# Mutating a minibinder against a Bacteroidota PH domain-containing protein

The target was a PH domain-containing protein from Bacteroidota, possibly a single domain of it.

Target sequence: MFKKLFSSNKSVLSNAEVEAAMTTVDGVKLGESDDMLLYGGFQELNDYLFFEALFVSKKSFKTMDGATIIFKSSKGDLTLPSSIQEFECEYAKPLQRHVAQVSFDIDKSGIKKIQAKSYDSVEFKVKKKVFNLLNVK

Starting binder sequence: SLDRRRIREIIDELYEKNYEILRNSSNSFMQAALIKMEEVMREVSDDEEKLSFLISLDKIVERYLKEGFFSNPI

Here is the predicted structure of the unmutated complex.
Amino acid sequence: MFKKLFSSNKSVLSNAEVEAAMTTVDGVKLGESDDMLLYGGFQELNDYLFFEALFVSKKSFKTMDGATIIFKSSKGDLTLPSSIQEFECEYAKPLQRHVAQVSFDIDKSGIKKIQAKSYDSVEFKVKKKVFNLLNVK
Amino acid sequence: SLDRRRIREIIDELYEKNYEILRNSSNSFMQAALIKMEEVMREVSDDEEKLSFLISLDKIVERYLKEGFFSNPI
């Protein structure tokens, strides 16, 4: 009969389909945009506190100059610097997404603000890229 | 009563063990933990405080090597 021309014609997975394909995520969903999913959790190392972010993104990023995440609220912003300077995404072909785990420095008051989900949006700045995500409920 | 020599020996053992693990990892948390460990070793003068940090670090590093933080995101 005929030859198939395809497999490369498959549509890109939606964020919902990506989330369904992920088997385990220990973090809590904290934000979403068309381009990016954000999950997060916290890690304590004695008196040092970290916000551990998992970015699942249609677009890649990398840096040697760190990055910043900002939880924006009408009552004030929470700005967290990345704990290290150099990191990059790894492409997850089954998800059709670039994935990165990035640690940010945080304190107890910052943790409470994120856990309360009192922010409206999240801004992630890395090099010349800015990702804006809406809070999730 | 606490043996100060024994405390310093444990500090050295935990530091050397975790230094090798952390420096050889490309993971963001492991690199962040290395930075904090070096800061503690440099800035903290109290050996009991150093030991407390290194015990906590050793446990977290061991758990992370076994499980990761975001296990199986795929």
């Amino acid at each position: 009969m005929f030859k198939k021309l395809f497999s490369s014609n498959k549509s890109v997975l939606s964020n919902a389909e990506v989330e369904a394909a992920m088997t385990t995520v220990d973090g809590v969903k904290l934000g979403e945009s068309d381009d990016m999913l954000l999950y997060g959790g916290f890690q304590e190392l004695n008196d040092y506190l970290f916000f551990e972010a998992l970015f699942v993104s249609k677009k890649s990023f990398k840096t040697m100059d760190g990055a910043t995440i900002i939880f924006k609220s009408s009552k004030g912003d929470l700005t967290l610097p990345s704990s290290i300077q150099e990191f990059e995404c790894e492409y997850a072909k089954p998800l059709q997404r670039h994935v990165a785990q990035v640690s940010f420095d945080i304190d107890k008051s910052g943790i409470k603000k994120i856990q309360a989900k009192s922010y409206d949006s999240v801004e992630f700045k890395v090099k010349k890229k800015v990702f804006n995500l809406l809070n999730v409920k | 009563s606490l043996d100060r020599r024994r405390i310093r020996e444990i500090i050295d053992e935990l530091y050397e063990k975790n230094y090798e693990i952390l420096r050889n990892s490309s993971n963001s948390f492991m690199q962040a933990a290395l930075i904090k460990m070096e800061e503690v070793m440099r800035e903290v003068s109290d050996d009991e405080e150093k030991l407390s940090f290194l015990i906590s670090l050793d446990k977290i590093v061991e758990r992370y090597l076994k499980e990761g933080f975001f296990s199986n995101p795929i």

All structures and binding outcomes described here were predicted by computation, and none was measured.

## Candidate 1

Lys36Met and Val40Lys were predicted to weaken binding greatly relative to the starting design, which served as the reference. Both original residues lay in binder helix 2 against target Tyr48, with Lys36 also reaching target Phe50. The candidate could not be placed reliably on the target. Moving a charge along this aromatic patch may have been costly, but neither mutation was tested alone.

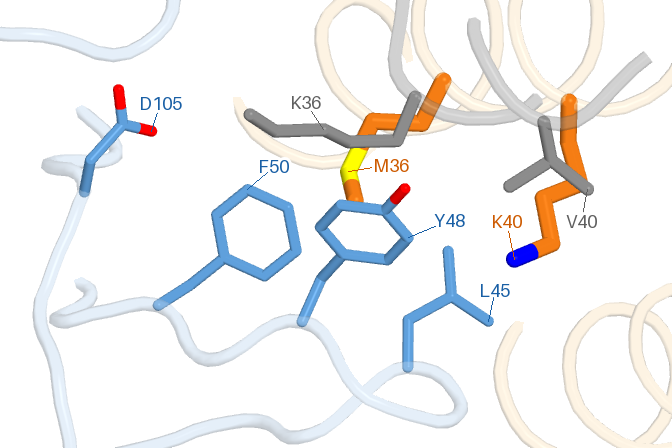
Lys36Met and Val40Lys near target Tyr48, Phe50 and Asp105, with old side chains in gray, new ones in orange and target residues in blue. Here and below, any dashes link polar atoms that lie close in one sampled model; the discussion ignores those that don't recur across predictions.

## Candidate 2

Ala32Val with Ser56Ala was computed to be unfavorable. In helix 2, Ala32 had touched target Phe50, and valine extended that contact to target Ser83 and Ile84. In helix 3, either residue at position 56 only grazed target Leu45 and Asn46. The contacts offered no clear explanation, although valine may have crowded a space better suited to alanine.

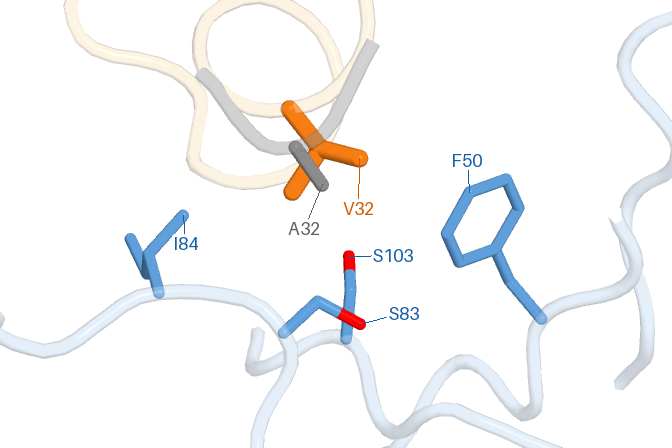
Ala32Val beside target Phe50, Ser83 and Ile84.

## Candidate 3

Combining Ser28Ile with Ser56Asn was predicted to weaken binding severely. Ser28, in helix 2, had rested against target Ile84 and Val102 and hydrogen-bonded to the backbone of target Ser103. An isoleucine side chain cannot make that bond, which suggested one cause, but no dependable complex emerged to show what either new residue did.

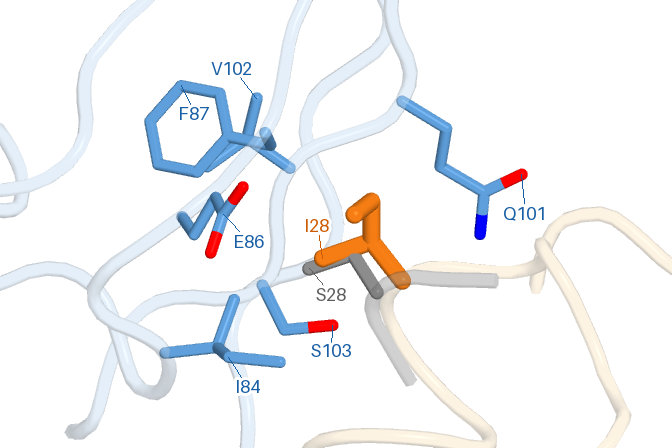
Ser28Ile among target Ile84, Val102 and Ser103.

## Candidate 4

Lys36Tyr and Ile74Val were computed to be unfavorable. Tyrosine kept the contacts with target Tyr48 and Phe50 and added a hydrogen bond to target Asp105, but binder Ala32 lost its contact with Phe50. At the binder's C terminus, valine gave up marginal contacts with target Thr23 and Pro94. The rigid ring may have disturbed the seating of helix 2.

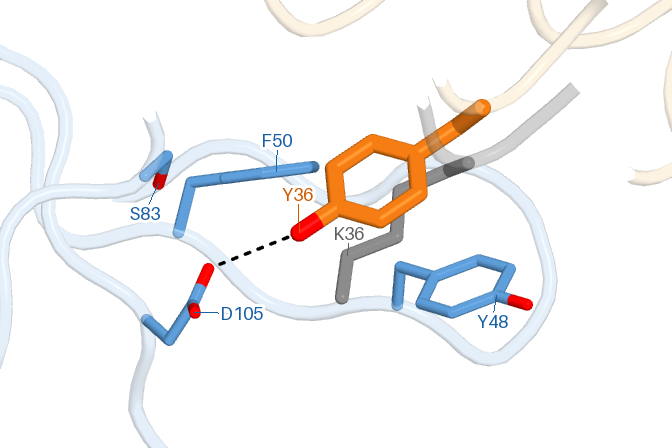
Lys36Tyr with target Tyr48, Phe50 and Asp105.

## Candidate 5

For Ser28Thr with Ile60Met, the computed effect was strongly unfavorable. Ile60, in helix 3, had lain against target Gln43 and Leu45. Threonine retained a hydroxyl at position 28 but added a methyl branch, while methionine made position 60 longer and more flexible. With no trustworthy arrangement of the two chains, either remained a possible cause.

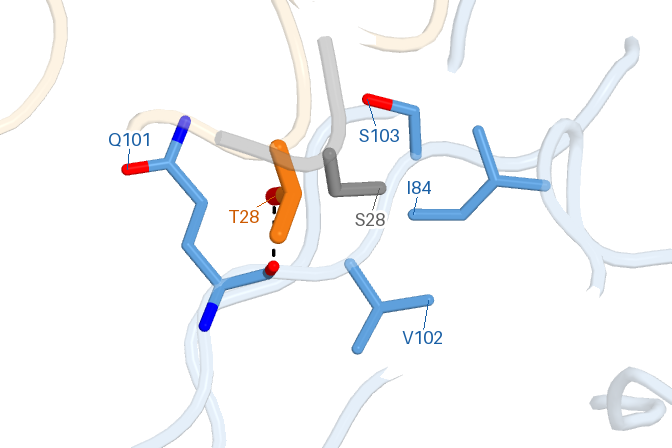
Ser28Thr next to target Ile84, Val102 and Ser103.

## Candidate 6

Ser56Tyr and Asn72His were predicted to weaken binding sharply. Ser56 had only brushed target Leu45 and Asn46, while Asn72, in the binder's C-terminal loop, had made a backbone hydrogen bond to target Thr23. The candidate's placement was uncertain. A bulky ring at position 56 may have lacked room, though the loop mutation could also have contributed.

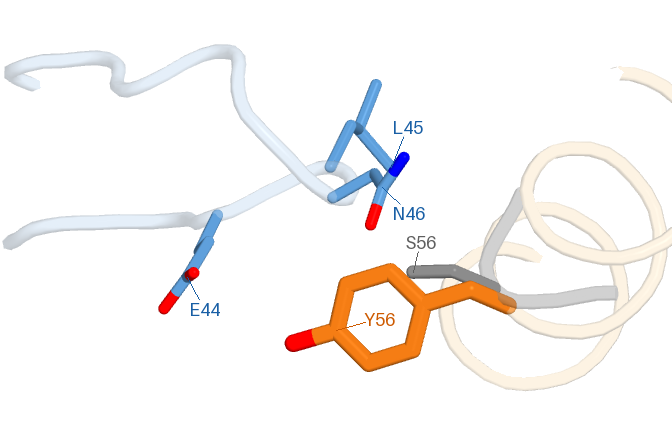
Ser56Tyr alongside target Glu44, Leu45 and Asn46.

## Candidate 7

Phe29Leu and Ile60Leu were predicted to strengthen binding greatly, and this candidate became the reference. In helix 2, Leu29 preserved the packing against target Gln43, Phe50 and Glu52 and the backbone hydrogen bond to target Ser103. Neighboring Ser28 gained a further hydrogen bond to Ser103. Leu60 stayed on target Leu45 but left Gln43.

The smaller residue at position 29 may have let the helix settle better against the target's strands, although the gain could be credited only to the pair.

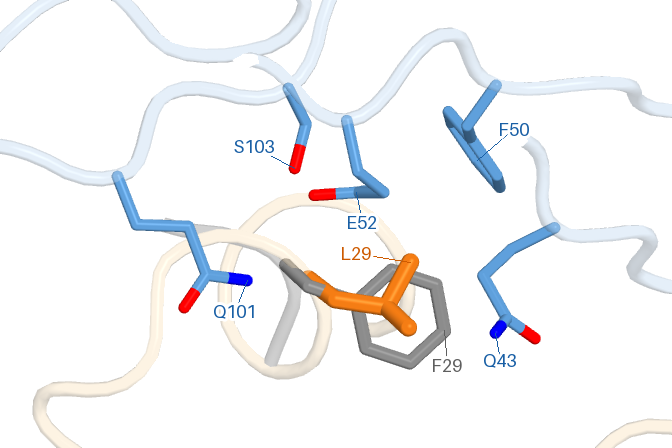
Phe29Leu among target Gln43, Phe50, Glu52 and Ser103.

## Candidate 8

On the new reference, Ala32Val with Phe70Leu was computed to be unfavorable. Val32 again reached target Ser83 and Ile84, while binder Lys36 lost contact with target Phe50. In the loop, Phe70 had covered target Asp26, Gly27, Gly40, Glu52 and Gln101. Leucine instead lay against target Leu54 and Gln101, with backbone hydrogen bonds to Asp26 and Gln101. A flat ring may fit better over glycines, but Ala32Val could also have been responsible.

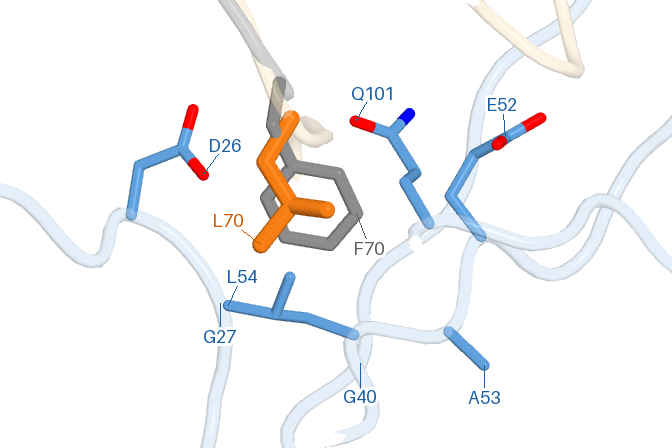
Phe70Leu near target Asp26, Gly27, Gly40, Leu54 and Gln101.

## Candidate 9

Phe53Tyr and Leu57Val, both in helix 3, were predicted to weaken binding substantially. Tyr53 retained target Leu45 and Tyr48 but lost Asn46, and the shorter Val57 scarcely reached Leu45, its former packing partner. Binder Ser56 also lost Asn46, although binder Ser52 gained a hydrogen bond to it. Binder Glu49 came close to target Asp47. Thinner hydrophobic packing and repulsion between these acids were both plausible costs.

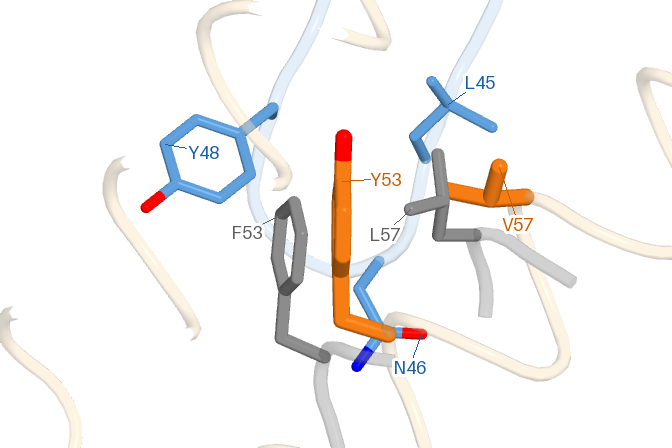
Phe53Tyr and Leu57Val facing target Leu45, Asn46 and Tyr48.

## Candidate 10

The pairing of Leu29Arg and Phe53Tyr was computed to be highly unfavorable, and it yielded no reliable complex. Arginine put a charge where leucine had packed against target Phe50, and nearby target Glu52 apparently did not compensate. Phe53Tyr had also appeared in candidate 9, so arginine could not take all the blame.

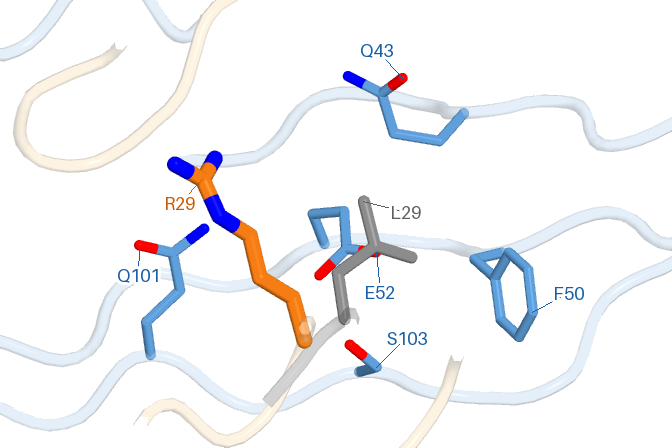
Leu29Arg with target Gln43, Phe50 and Glu52.

## Candidate 11

Arg63Thr and Ser71Asn were predicted to leave binding essentially unchanged, and the reference was kept. Arg63 in helix 3 and Ser71 in the loop had each hydrogen-bonded to target Gln43, whereas neither replacement made a persistent contact. Those bonds seemed to contribute little, perhaps because water could satisfy the same groups.

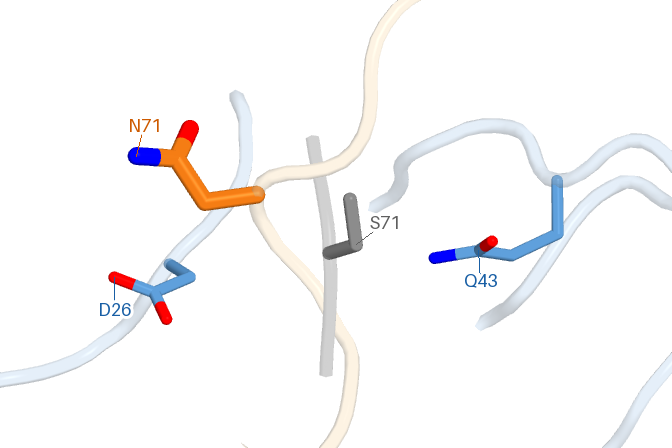
Ser71Asn near target Asp26 and Gln43.

## Candidate 12

The loop mutations Asn27Leu and Pro73Ser were computed to be unfavorable. Position 27 made only glancing contact with target Gln101 before and after. Pro73 had rested on target Gly41 and Phe42, but serine merely skimmed Phe42. Losing proline's packing or rigidity was a reasonable, unproven explanation.

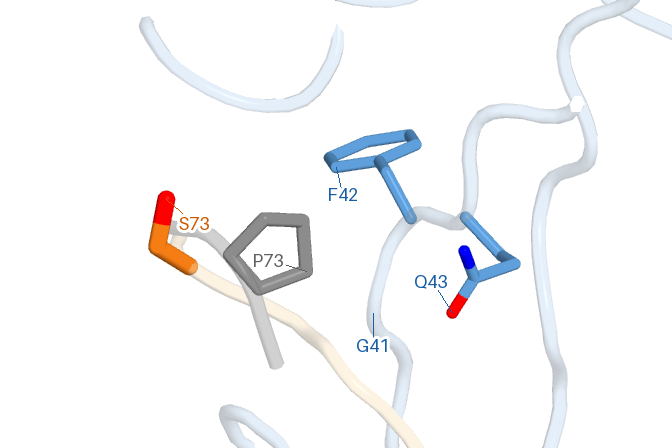
Pro73Ser beside target Gly41, Phe42 and Gln43.

## Candidate 13

Together, Leu29Lys and Gln31Glu were predicted to weaken binding greatly. Lys29 kept contact with target Glu52 but lost Gln43, Phe50 and the backbone hydrogen bond to Ser103. Glu31 lay against target Ile84, as glutamine had. Binder Ser28 also left target Val102, and binder Phe53 left target Asn46. The pattern suggested that lysine could not replace leucine as a hydrophobic anchor, though the new charge at position 31 may have mattered too.

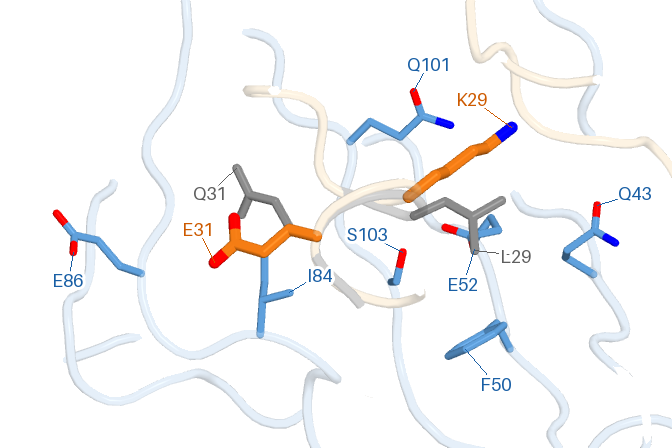
Leu29Lys and Gln31Glu with target Phe50, Glu52, Ile84 and Ser103.

## Candidate 14

Ala32Leu with Asn72Ser was computed to be very unfavorable. In the reference, Ala32 touched target Phe50 and Asn72 touched target Asp26. The candidate had no credible docked structure. As with valine, a larger residue at position 32 may have held helix 2 away from the target.

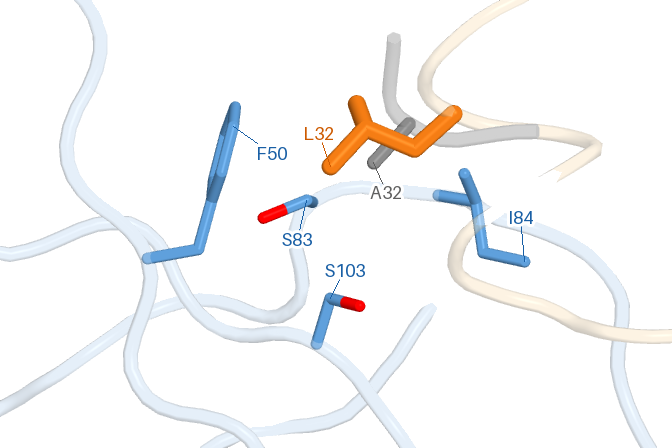
Ala32Leu next to target Phe50, Ser83 and Ile84.

## Candidate 15

Met37Leu and Glu39Lys, both in helix 2, were predicted to strengthen binding, and both entered the reference. Position 37 had no persistent target contact in either form, and position 39 only grazed target Tyr48. In helix 3, Ser52 gained a hydrogen bond to target Asn46 and Ser56 gained packing against target Leu45. The mutated residues' own contacts did not explain the gain, which may have arisen indirectly through helix packing or charge.

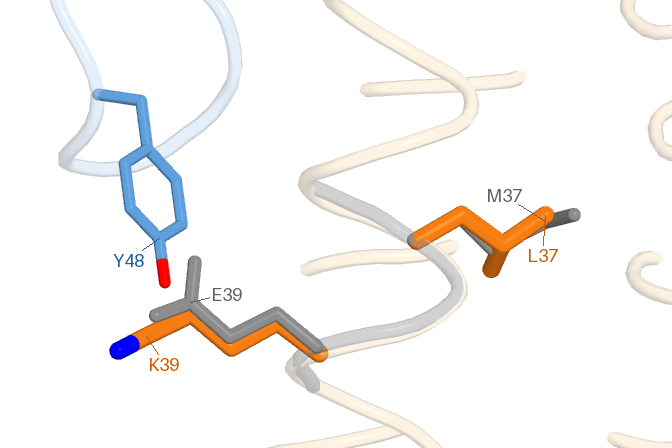
Glu39Lys and Met37Leu shown with target Tyr48.

## Candidate 16

Ile7Thr and Pro73Ile were computed to be roughly neutral and were not retained. Position 7, in helix 1, made no lasting target contact. Pro73 lay against target Met22 and Leu95 in this reference, and isoleucine met Met22 and Leu54 instead. Binder Phe70 exchanged target Gly40 for Val25, and binder Asn72 gained a backbone hydrogen bond to target Thr23. The loop seemed able to adopt comparable arrangements.

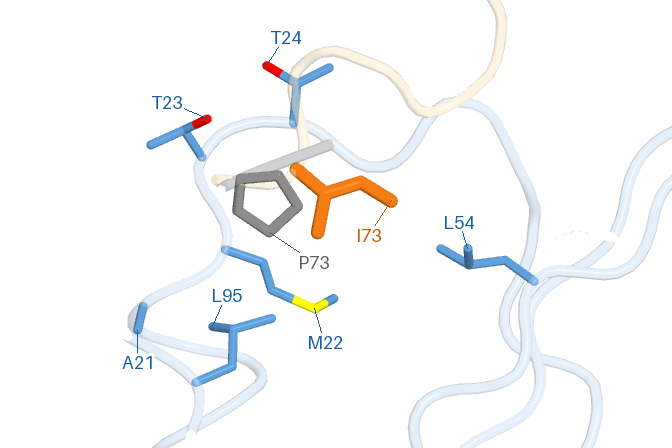
Pro73Ile near target Met22, Thr23, Leu54 and Leu95.

## Candidate 17

Introducing Leu29Val and Ser56Thr was predicted to weaken binding severely. Val29 touched target Glu52 and Gln101 but lost Gln43, Phe50 and the backbone hydrogen bond to Ser103. Binder Asn27 lost its hydrogen bond to Gln101, and binder Ser28 lost target Val102 and a bond to Ser103. Thr56 stayed against target Leu45 and hydrogen-bonded to Asn46. Valine, though hydrophobic, may have been too short to fill leucine's site.

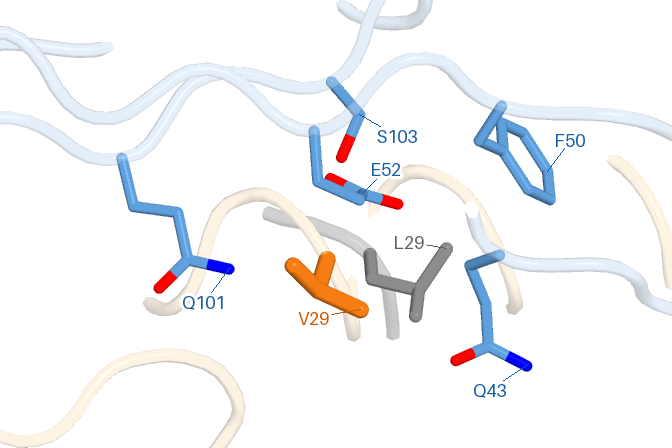
Leu29Val among target Gln43, Phe50, Glu52 and Gln101.

## Candidate 18

Ser56Arg and Leu60Tyr were computed to be strongly unfavorable. Both original residues had packed against target Leu45, with Ser56 also meeting target Asn46. Enlarging both probably overfilled this face of helix 3, but no reliable complex was available to confirm it.

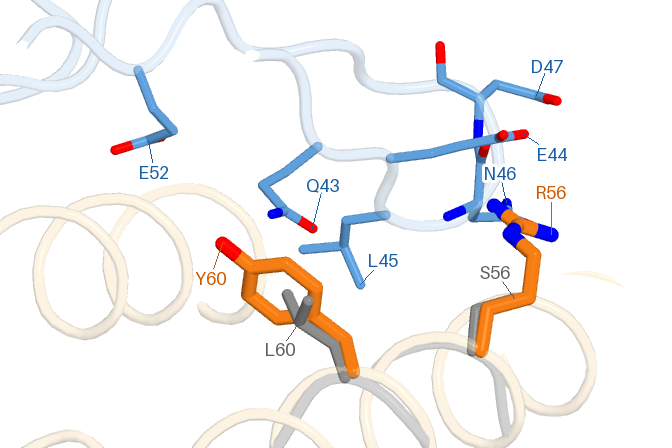
Leu60Tyr and Ser56Arg laid onto the reference's pose, near target Gln43, Leu45 and Asn46.

## Candidate 19

Lys17Gln with Ser28Pro was predicted to weaken binding. Position 17, in helix 1, had no stable target contact either way. Pro28 touched target Gln101 in place of Val102 and lacked serine's hydrogen bonds to target Ser103. Binder Asn27 and Leu29 lost their hydrogen bonds too, and binder Ile35 left target Ile84. Disruption of this polar network was the likeliest cause.

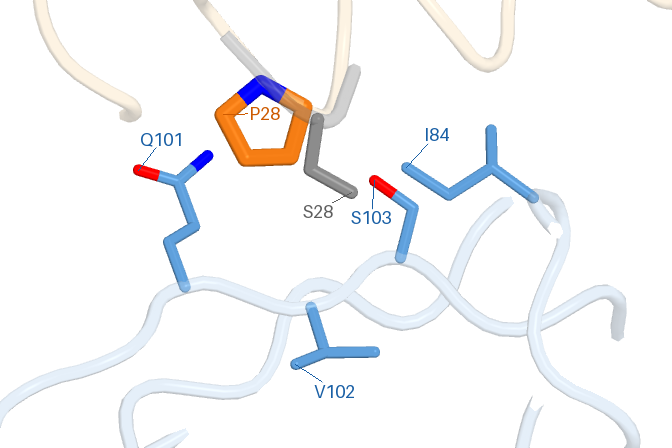
Ser28Pro with target Ile84, Gln101, Val102 and Ser103.

## The final design and what the predictions favor

Candidate 15 was the best design overall. It carried Phe29Leu, Met37Leu, Glu39Lys and Ile60Leu, and was predicted to bind far more strongly than the starting design.

Final binder sequence: SLDRRRIREIIDELYEKNYEILRNSSNSLMQAALIKLEKVMREVSDDEEKLSFLISLDKLVERYLKEGFFSNPI

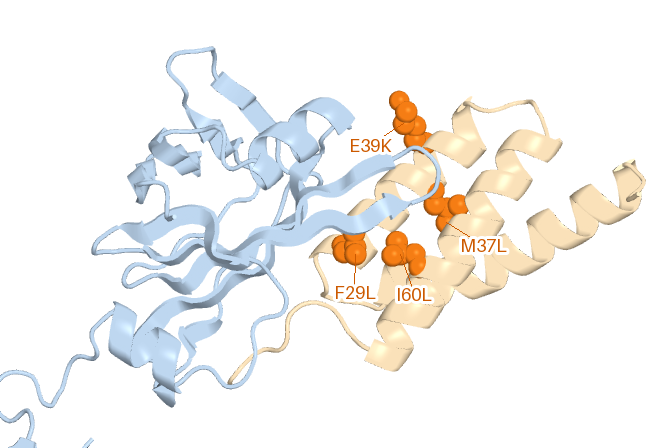
The final complex, with the target in pale blue, the binder in pale orange and side chains that differ from the start as orange spheres.

Because mutations came in pairs, preferences at single positions remained inferences. In binder helix 2, the predictions favored serine at position 28, hydrogen-bonded to target Ser103, and leucine at 29, against target Gln43, Phe50 and Glu52. They also favored a small alanine at 32 and lysine at 36, which lay across target Tyr48 and Phe50 and formed a salt bridge with target Asp105 in the final model. Leu37 and Lys39 were favored together despite making little direct contact.

In helix 3, the preferred binder surrounded target Leu45 with hydrophobic Phe53, Leu57 and Leu60, keeping small serines at 52 and 56 beside target Asn46. Its loop laid aromatic Phe70 over target Gly27 and Gly40 and offered a nonpolar residue at 73, while the hydrogen bonds from Arg63 and Ser71 appeared dispensable.

The predictions argued against replacing binder Ser28, placing a positive charge or a shorter side chain at 29, enlarging 32 or 56, and thinning or crowding the hydrophobic packing around target Leu45.